Mutating a nanobody against a bacterial cyclic nucleotide-binding domain

The target was a bacterial cyclic nucleotide-binding domain-containing protein.

Target sequence: MVDFSAEMQRVCLPFLNEQETRVLLNGMVSISVQSGGGLYSLDDPADCLYLIVSGRIAVRKKTGFGDRMQVVALLDPGAPVGEGGLLPGHLRGATLTAVADSRLLALSRQSFDELSAADPALALKLVKWLMGRVSLRLRENSERLAHVL

Starting nanobody, numbered sequentially along the chain: QVQLVESGGGSVQAGGSLRLSCAASGRTSSIASMAWFRQAPGKERENVAVIIMSDGITYYAESVKGRFTISRDNAKNTVYLQMNSLKPEDTAVYYCAAAKITIDGPAPAPLFDYWGQGTQVTVSS

Predicted starting complex, target first:
């Protein structure tokens, strides 16, 4: 069972009360990635959502033509990563590398599907929170694009 | 790349013991965690044990706690699963798996990068 301090709950799972947090964490596993190590690579099958608990993750993408990878974002504790892994048939859209020793929580699609069957209200809260994060990210990226067009 | 080869499977009566081995070769310095999974016919793969290669910390599924022990040799290229007090419910194909990340508990299959071919364990009543 994954254990969390109250402060970590507020940073990583602020949308949940204490009982909801315990239920969600029971379906998750803690992982660690050392500085310079990879979490996943572009075009890998997307099977898990991750939440950053500590450290920092660089998002690296190909820049148009060729095989050169560029860092396009840095993600801090509290950020969800790879939310497309909760949907079937998705591939990773970027390569993720730890730039500091990092700890994450992993929720597989299978575990999420089990949660959805057992506690649909909690699963809905998680999905709504993820949708809000994706929506904000889309808005911020659209604003950046508008400034260069 | 990393190759994993399991051995030690077979048939045993309930209450008996078996010891599985998993030899890792190739670029083994990249491995941070090793694990044993099992898959019974018609069921999903289940992670039964994990070992962290750097410090030897181990984790177990509740279904096997107190009966199974994961361990490694001094060279950190072979991992074992000692299975005691075997039950018919333990009948499955057992797979060795390895991950480039540190996995701090029993975990789903997608977190593991490398897999062996599996070895059959059959426990008769």
């Amino acid at each position: 069972m994954v254990d969390f301090s109250a402060e970590m709950q507020r940073v990583c799972l602020p949308f949940l009360n204490e009982q909801e947090t315990r239920v969600l964490l029971n379906g998750m596993v803690s992982i660690s990635v050392q500085s310079g190590g990879g979490l996943y690579s572009l075009d890998d099958p997307a099977d898990c959502l991750y939440l950053i608990v500590s450290g920092r993750i660089a998002v690296r993408k190909k820049t148009g033509f060729g095989d050169r990878m560029q860092v396009v974002a840095l993600l801090d504790p509290g950020a969800p990563v790879g939310e497309g892994g909760l949907l079937p048939g998705h591939l990773r859209g970027a390569t993720l590398t730890a730039v500091a020793d990092s700890r994450l929580l992993a929720l597989s699609r299978q575990s999420f599907d089990e949660l959805s069957a057992a506690d649909p209200a909690l699963a809905l809260k998680l999905v709504k929170w993820l949708m809000g994060r994706v929506s904000l990210r889309l808005r911020e990226n659209s604003e950046r694009l508008a400034h260069v067009l | 790349q990393v190759q994993l080869v399991e051995s030690g499977g077979g048939s045993v009566q309930a209450g008996g013991s078996l010891r599985l081995s998993c030899a890792a070769s190739g670029r083994t310095s990249s491995i941070a965690s090793m694990a044993w999974f099992r898959q019974a016919p018609g069921k999903e793969r289940e992670n039964v044990a994990v070992i962290i290669m750097s410090d030897g910390i181990t984790y177990y599924a509740e279904s096997v706690k107190g009966r199974f022990t994961i361990s490694r040799d001094n060279a950190k290229n072979t991992v074992y699963l000692q299975m005691n007090s075997l039950k018919p419910e333990d009948t499955a194909v057992y797979y060795c798996a390895a991950a480039k990340i540190t996995i701090d508990g029993p975990a789903p299959a997608p977190l593991f990068d490398y897999w062996g071919q599996g070895t059959q364990v059959t426990v008769s009543s």

All structures and binding effects described here came from computational prediction, and none is an experimental finding.

The first mutant carried I103F in the nanobody's CDR3, where the isoleucine only grazed V29, S30 and I31 on a strand of the target. It was a much poorer predicted binder than the starting design, which stayed as the reference. The mutant had no reliable placement on the target. An aromatic ring may have been too bulky here, or the branched isoleucine may have helped shape the loop.

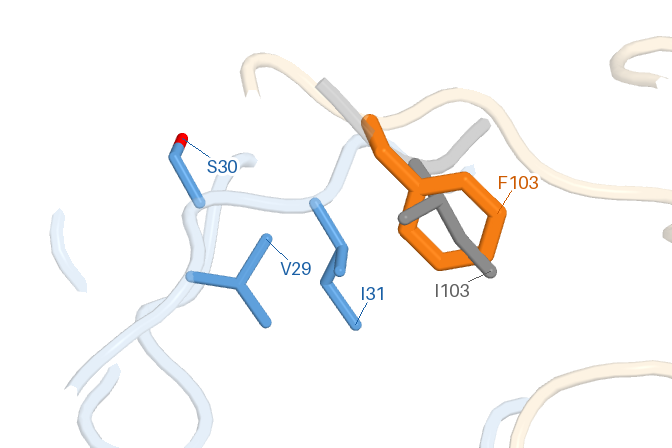
I103F beside target V29, S30 and I31, with the old side chain in gray, the new one in orange and target residues in blue. The close-ups each come from a single predicted structure, whose polar contacts are dashed; the discussion ignores those that don't recur across predictions.

I101V shortened a CDR3 side chain that rested against target I31 and V33. The predicted effect was positive, and this mutant became the reference. Valine kept both contacts and added target L39, while nanobody L111 picked up target V29. Losing a methylene while staying branched and nonpolar probably let the loop settle more closely onto this hydrophobic patch.

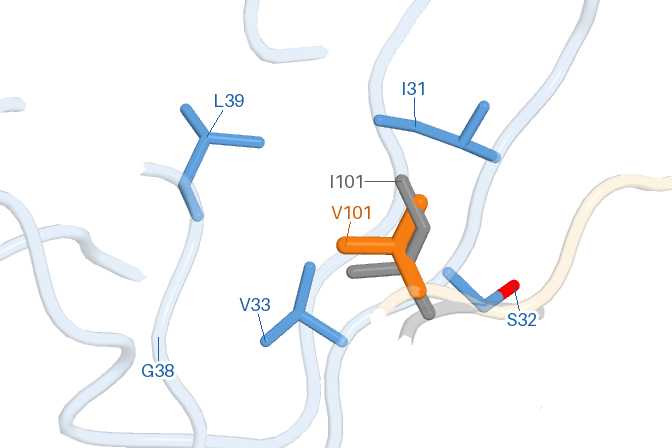
I101V with target I31, S32, V33, G38 and L39.

Next, K100S, T102W and L111S were combined in CDR3. K100 had brushed target S41 and D44, T102 had lain against target S32 with a hydrogen bond between their backbones, and L111 had packed against target V29, C48, Y50 and A106. The predicted effect was strongly negative, and the reference was kept. No dependable complex emerged. Trading a well-packed leucine for a small polar residue was a plausible cause, but the other mutations could also have contributed.

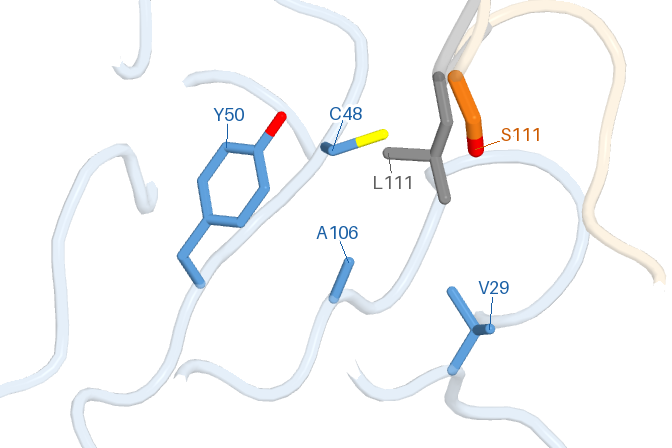
L111S, laid onto the reference pose, with target V29, C48, Y50 and A106.

P108T replaced a CDR3 proline that sat against target S108. This made a far poorer predicted binder, with no well-defined binding position, and the mutation was dropped. Proline restricts the backbone in a way threonine cannot, so it may have been holding the loop in shape as well as touching the target.

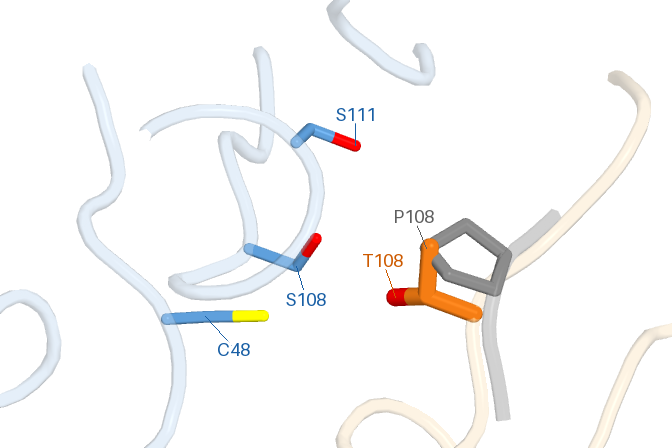
P108T with target C48, S108 and S111.

L111G, on its own, removed the CDR3 side chain that contacted target V29, C48, Y50 and A106. The predicted effect was negative and large, leaving the reference unchanged. The nanobody could no longer be placed with confidence. Glycine presumably left this largely nonpolar surface uncovered and loosened the loop too.

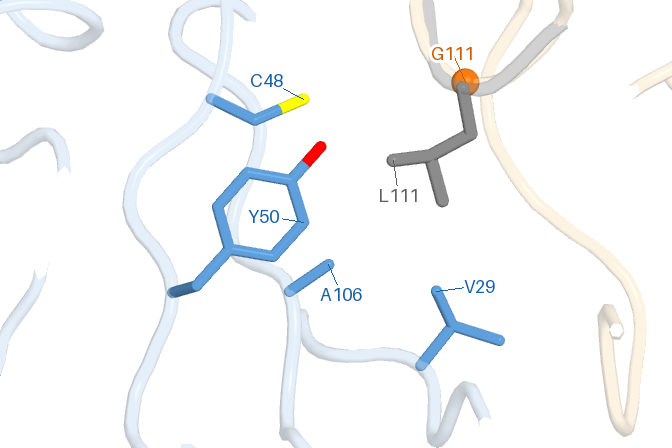
L111G, superimposed on the reference pose, with target V29, C48, Y50 and A106.

Another CDR3 mutant combined K100D, V101Q and D104W. In the reference, K100 was in marginal contact with target S41 and D44, V101 met target I31, V33 and L39, and D104 lay against target S30, hydrogen-bonded backbone to backbone. The mutant was a poorer predicted binder and was not kept. D100 made no lasting contact. Q101 still packed against I31 and V33 and hydrogen-bonded to the backbone of target G38 and L39. W104 retained the S30 interactions, reached I31 and hydrogen-bonded to target S32, while nanobody E44 lost a hydrogen bond to target Q110. The new bonds may not have repaid the cost of putting an amide on a hydrophobic patch or an acid near target D44, though these effects could not be separated.

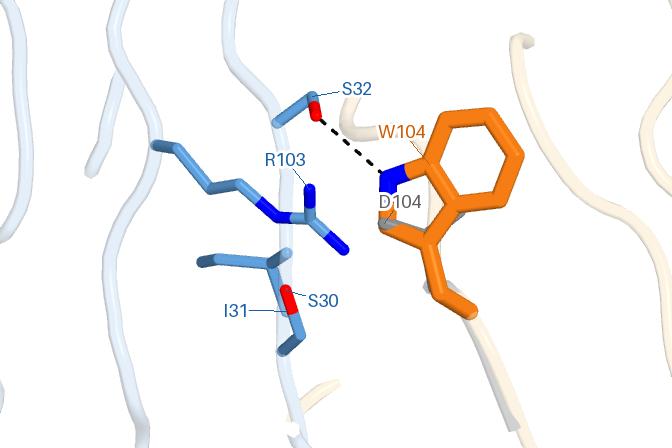
D104W with target S30, I31, S32 and R103.

I103E put a carboxylate in place of the isoleucine that skimmed target V29, S30 and I31. The result was a much poorer predicted binder with no credible pose, so the reference stood. Since both an aromatic and a charged replacement had fared badly, the position seemed to depend on isoleucine's particular shape and nonpolar character more than its light contacts suggested.

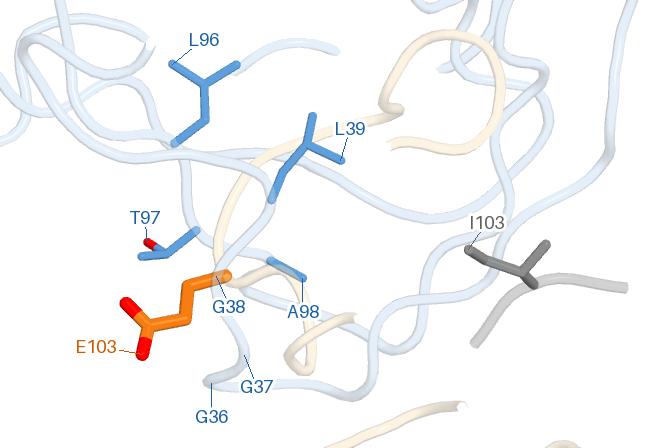
I103E, laid onto the reference pose, with target residues G36 to L39 and L96 to A98.

G105S added a small side chain to a CDR3 residue that just reached target V29. The predicted effect was negative, and glycine was retained. Serine made the same faint contact, so the contacts did not explain the difference. The loop may have needed a backbone conformation that comes most easily to glycine.

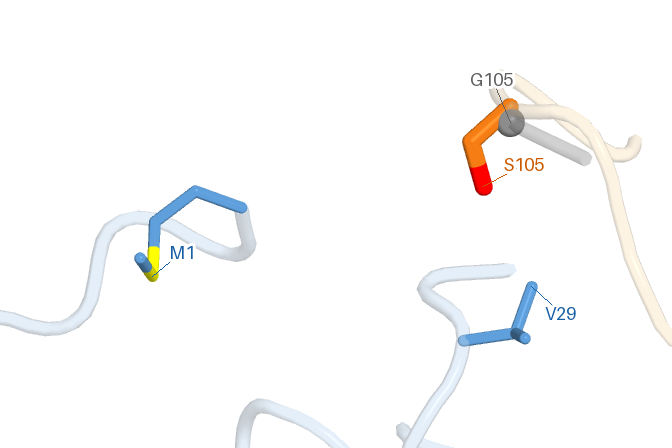
G105S with target M1 and V29.

I52T in CDR2 was then tried together with D104Y and A107G in CDR3. I52 had no persistent contact with the target, D104 had its packing and backbone hydrogen bond with target S30, and A107 leaned on target V29. This mutant was a better predicted binder and became the reference, with all three mutations carried forward alongside I101V. Y104 kept the backbone bond, spread over target M1, S30 and I31, and hydrogen-bonded to target S32. Neither T52 nor G107 held a steady contact, and L111 lost target V29 and C48. Tyrosine, with a broad ring and a polar tip, looked well suited to this strand of alternating polar and nonpolar residues, but its contribution was not isolated.

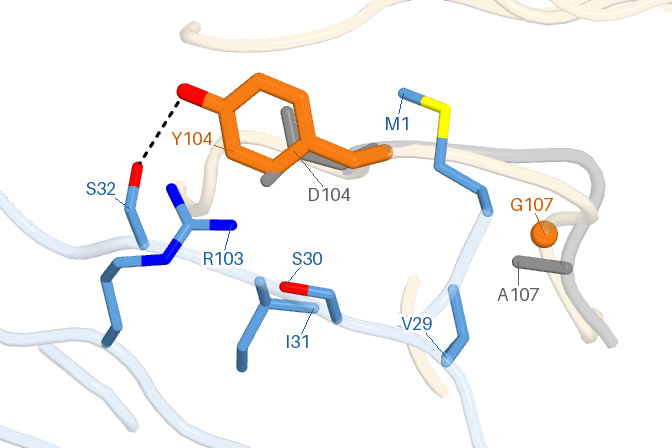
D104Y and A107G with target M1, V29, S30, I31, S32 and R103.

I103K, Y104V and P108L were made together in CDR3. I103 had lightly touched target V29, S30 and I31, Y104 had covered target M1, S30 and I31 while hydrogen-bonding to S30 and S32, and P108 had contacted target S108. The predicted effect was sharply negative, and none of them was kept. The position of the nanobody became uncertain. Single mutations at 103 and 108 had already been costly, so the loss could not be pinned on removing the tyrosine.

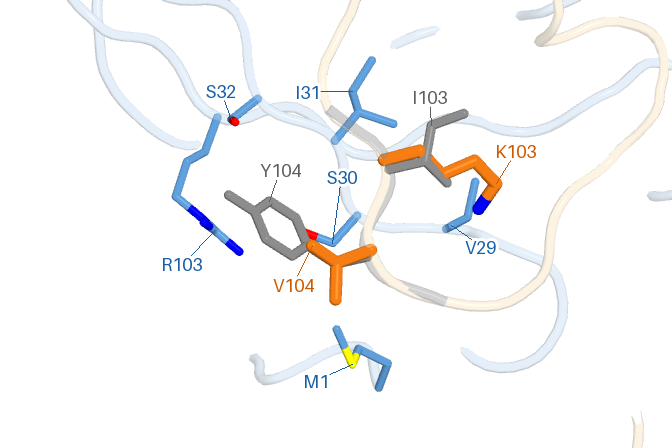
Y104V and I103K, overlaid on the reference pose, with target M1, V29 to S32 and R103.

The next mutant joined I57Y in CDR2 with I103D and Y104L in CDR3. I57 made no regular contact with the target, I103 grazed target V29 to I31, and Y104 lay across target M1, S30 and I31, with hydrogen bonds to S30 and S32. It was a far poorer predicted binder than the reference and was set aside. No trustworthy interface was found. Aspartate at 103 may have repeated the problem seen with glutamate, and leucine at 104 had no side-chain hydrogen bond to offer.

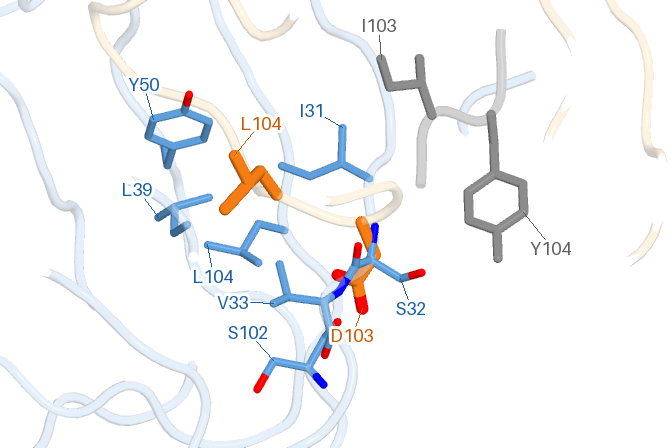
Y104L and I103D, laid onto the reference pose, with target I31, S32, V33, L39 and Y50.

G105E placed a long, charged side chain where the CDR3 glycine had only a glancing contact with target V29. The predicted effect was strongly negative, and glycine stayed. E105 did pack against V29 and hydrogen-bond to the backbone of target S30. Nanobody Y104 also gained packing with target S32, and L111 regained target V29 but lost Y50. As with serine, adding a side chain may have strained the loop, and here the shift away from Y50 or the cost of partly burying a charge could have outweighed the added contacts.

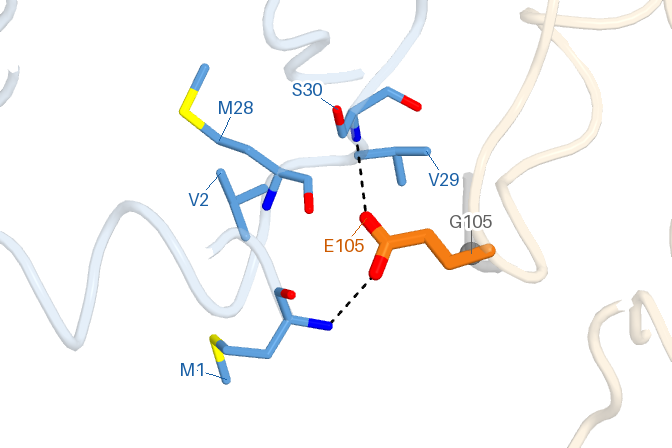
G105E with target M1, V2, M28, V29 and S30.

L111Q exchanged the leucine resting on target Y50 and A106 for a polar residue of similar size. This gave a much poorer predicted binder that lacked a convincing pose, and the reference held. Taken with the glycine mutant, it suggested that the site needed a side chain that both filled the space and was hydrophobic.

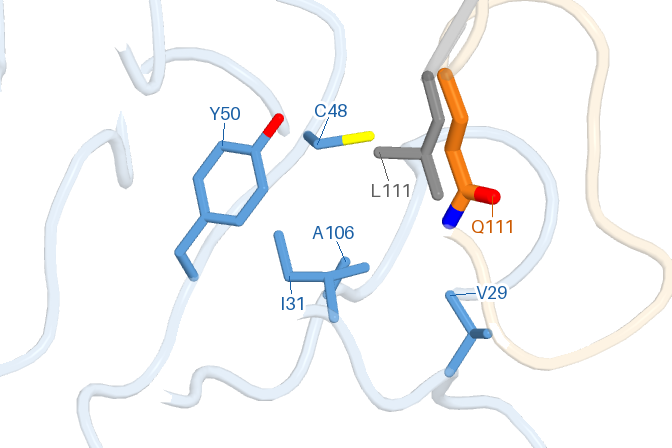
L111Q, superimposed on the reference pose, with target V29, I31, C48, Y50 and A106.

I57A in CDR2 was combined with T102A and Y104K in CDR3. I57 had no stable target contact, T102 formed the backbone hydrogen bond with target S32, and Y104 packed against target M1, S30 and I31 and hydrogen-bonded to S30 and S32. The predicted effect was large and negative, so these mutations were discarded. The complex could not be modelled reliably. Alanine favors an extended backbone less than threonine does, and lysine would have replaced the ring with a positive charge near target R103; either might have disturbed the pairing with the strand.

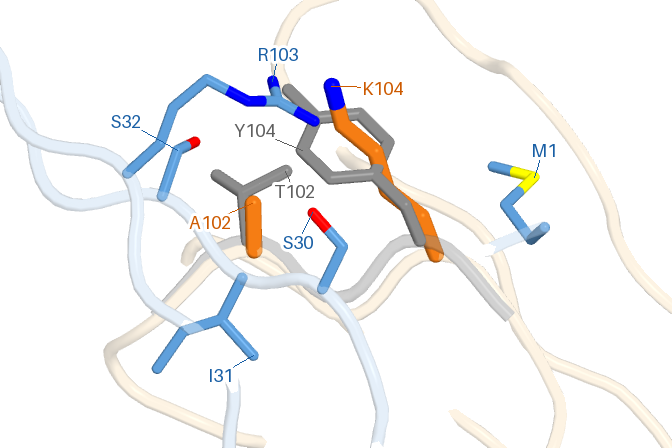
Y104K and T102A, laid onto the reference pose, with target M1, S30, I31, S32 and R103.

A32S changed a residue in the nanobody's CDR1 that had no consistent contact with the target. The mutant was a better predicted binder and took over as the reference. The new serine did not engage the target either, so the contacts offered no explanation. An indirect effect on the nanobody's loops was possible.

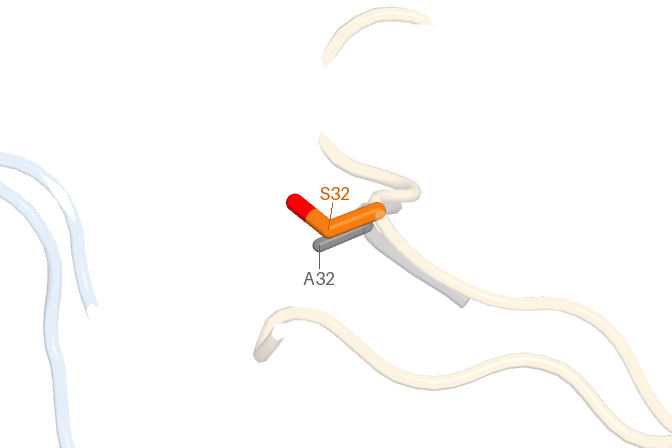
A32S in the nanobody, with no target residue close enough to be drawn.

The best design overall carried A32S, I52T, I101V, D104Y and A107G. It was a far better predicted binder than the starting nanobody, and its interface was modelled with confidence.

Final sequence: QVQLVESGGGSVQAGGSLRLSCAASGRTSSISSMAWFRQAPGKERENVAVITMSDGITYYAESVKGRFTISRDNAKNTVYLQMNSLKPEDTAVYYCAAAKVTIYGPGPAPLFDYWGQGTQVTVSS

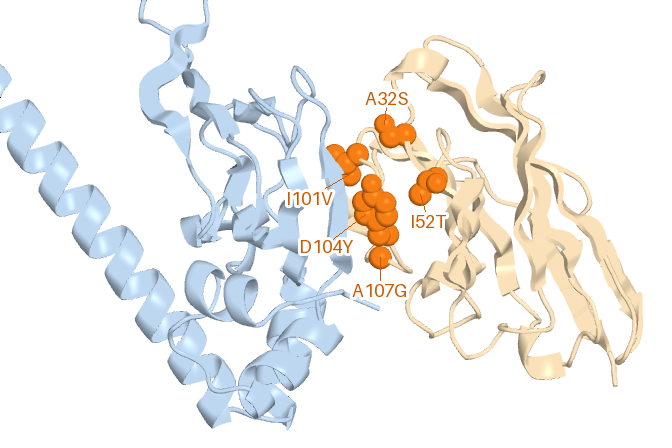
The final complex, with the target in pale blue, the nanobody in pale orange and the side chains that differ from the start as orange spheres.

The predictions favored a binder whose CDR3 ran along the target's S30 to V33 strand, with backbone hydrogen bonds from nanobody T102 to target S32 and from nanobody Y104 to target S30. Around that pairing they favored a compact hydrophobic valine at 101 against target I31 and V33, isoleucine at 103 against I31, and leucine at 111 on target Y50 and A106. Tyrosine at 104 finished against target S30, I31, S32 and R103, with a further hydrogen bond to S32, although it was only introduced alongside other mutations. Glycine at 105 and proline at 108, against target S108, were preferred, probably for loop shape; P110 contacted target D47 but was never varied. The models argued against aromatic or charged residues at 103, adding a side chain at 105, losing the proline at 108, and making 111 small or polar. Extra hydrogen bonds alone were no guarantee of a better predicted binder.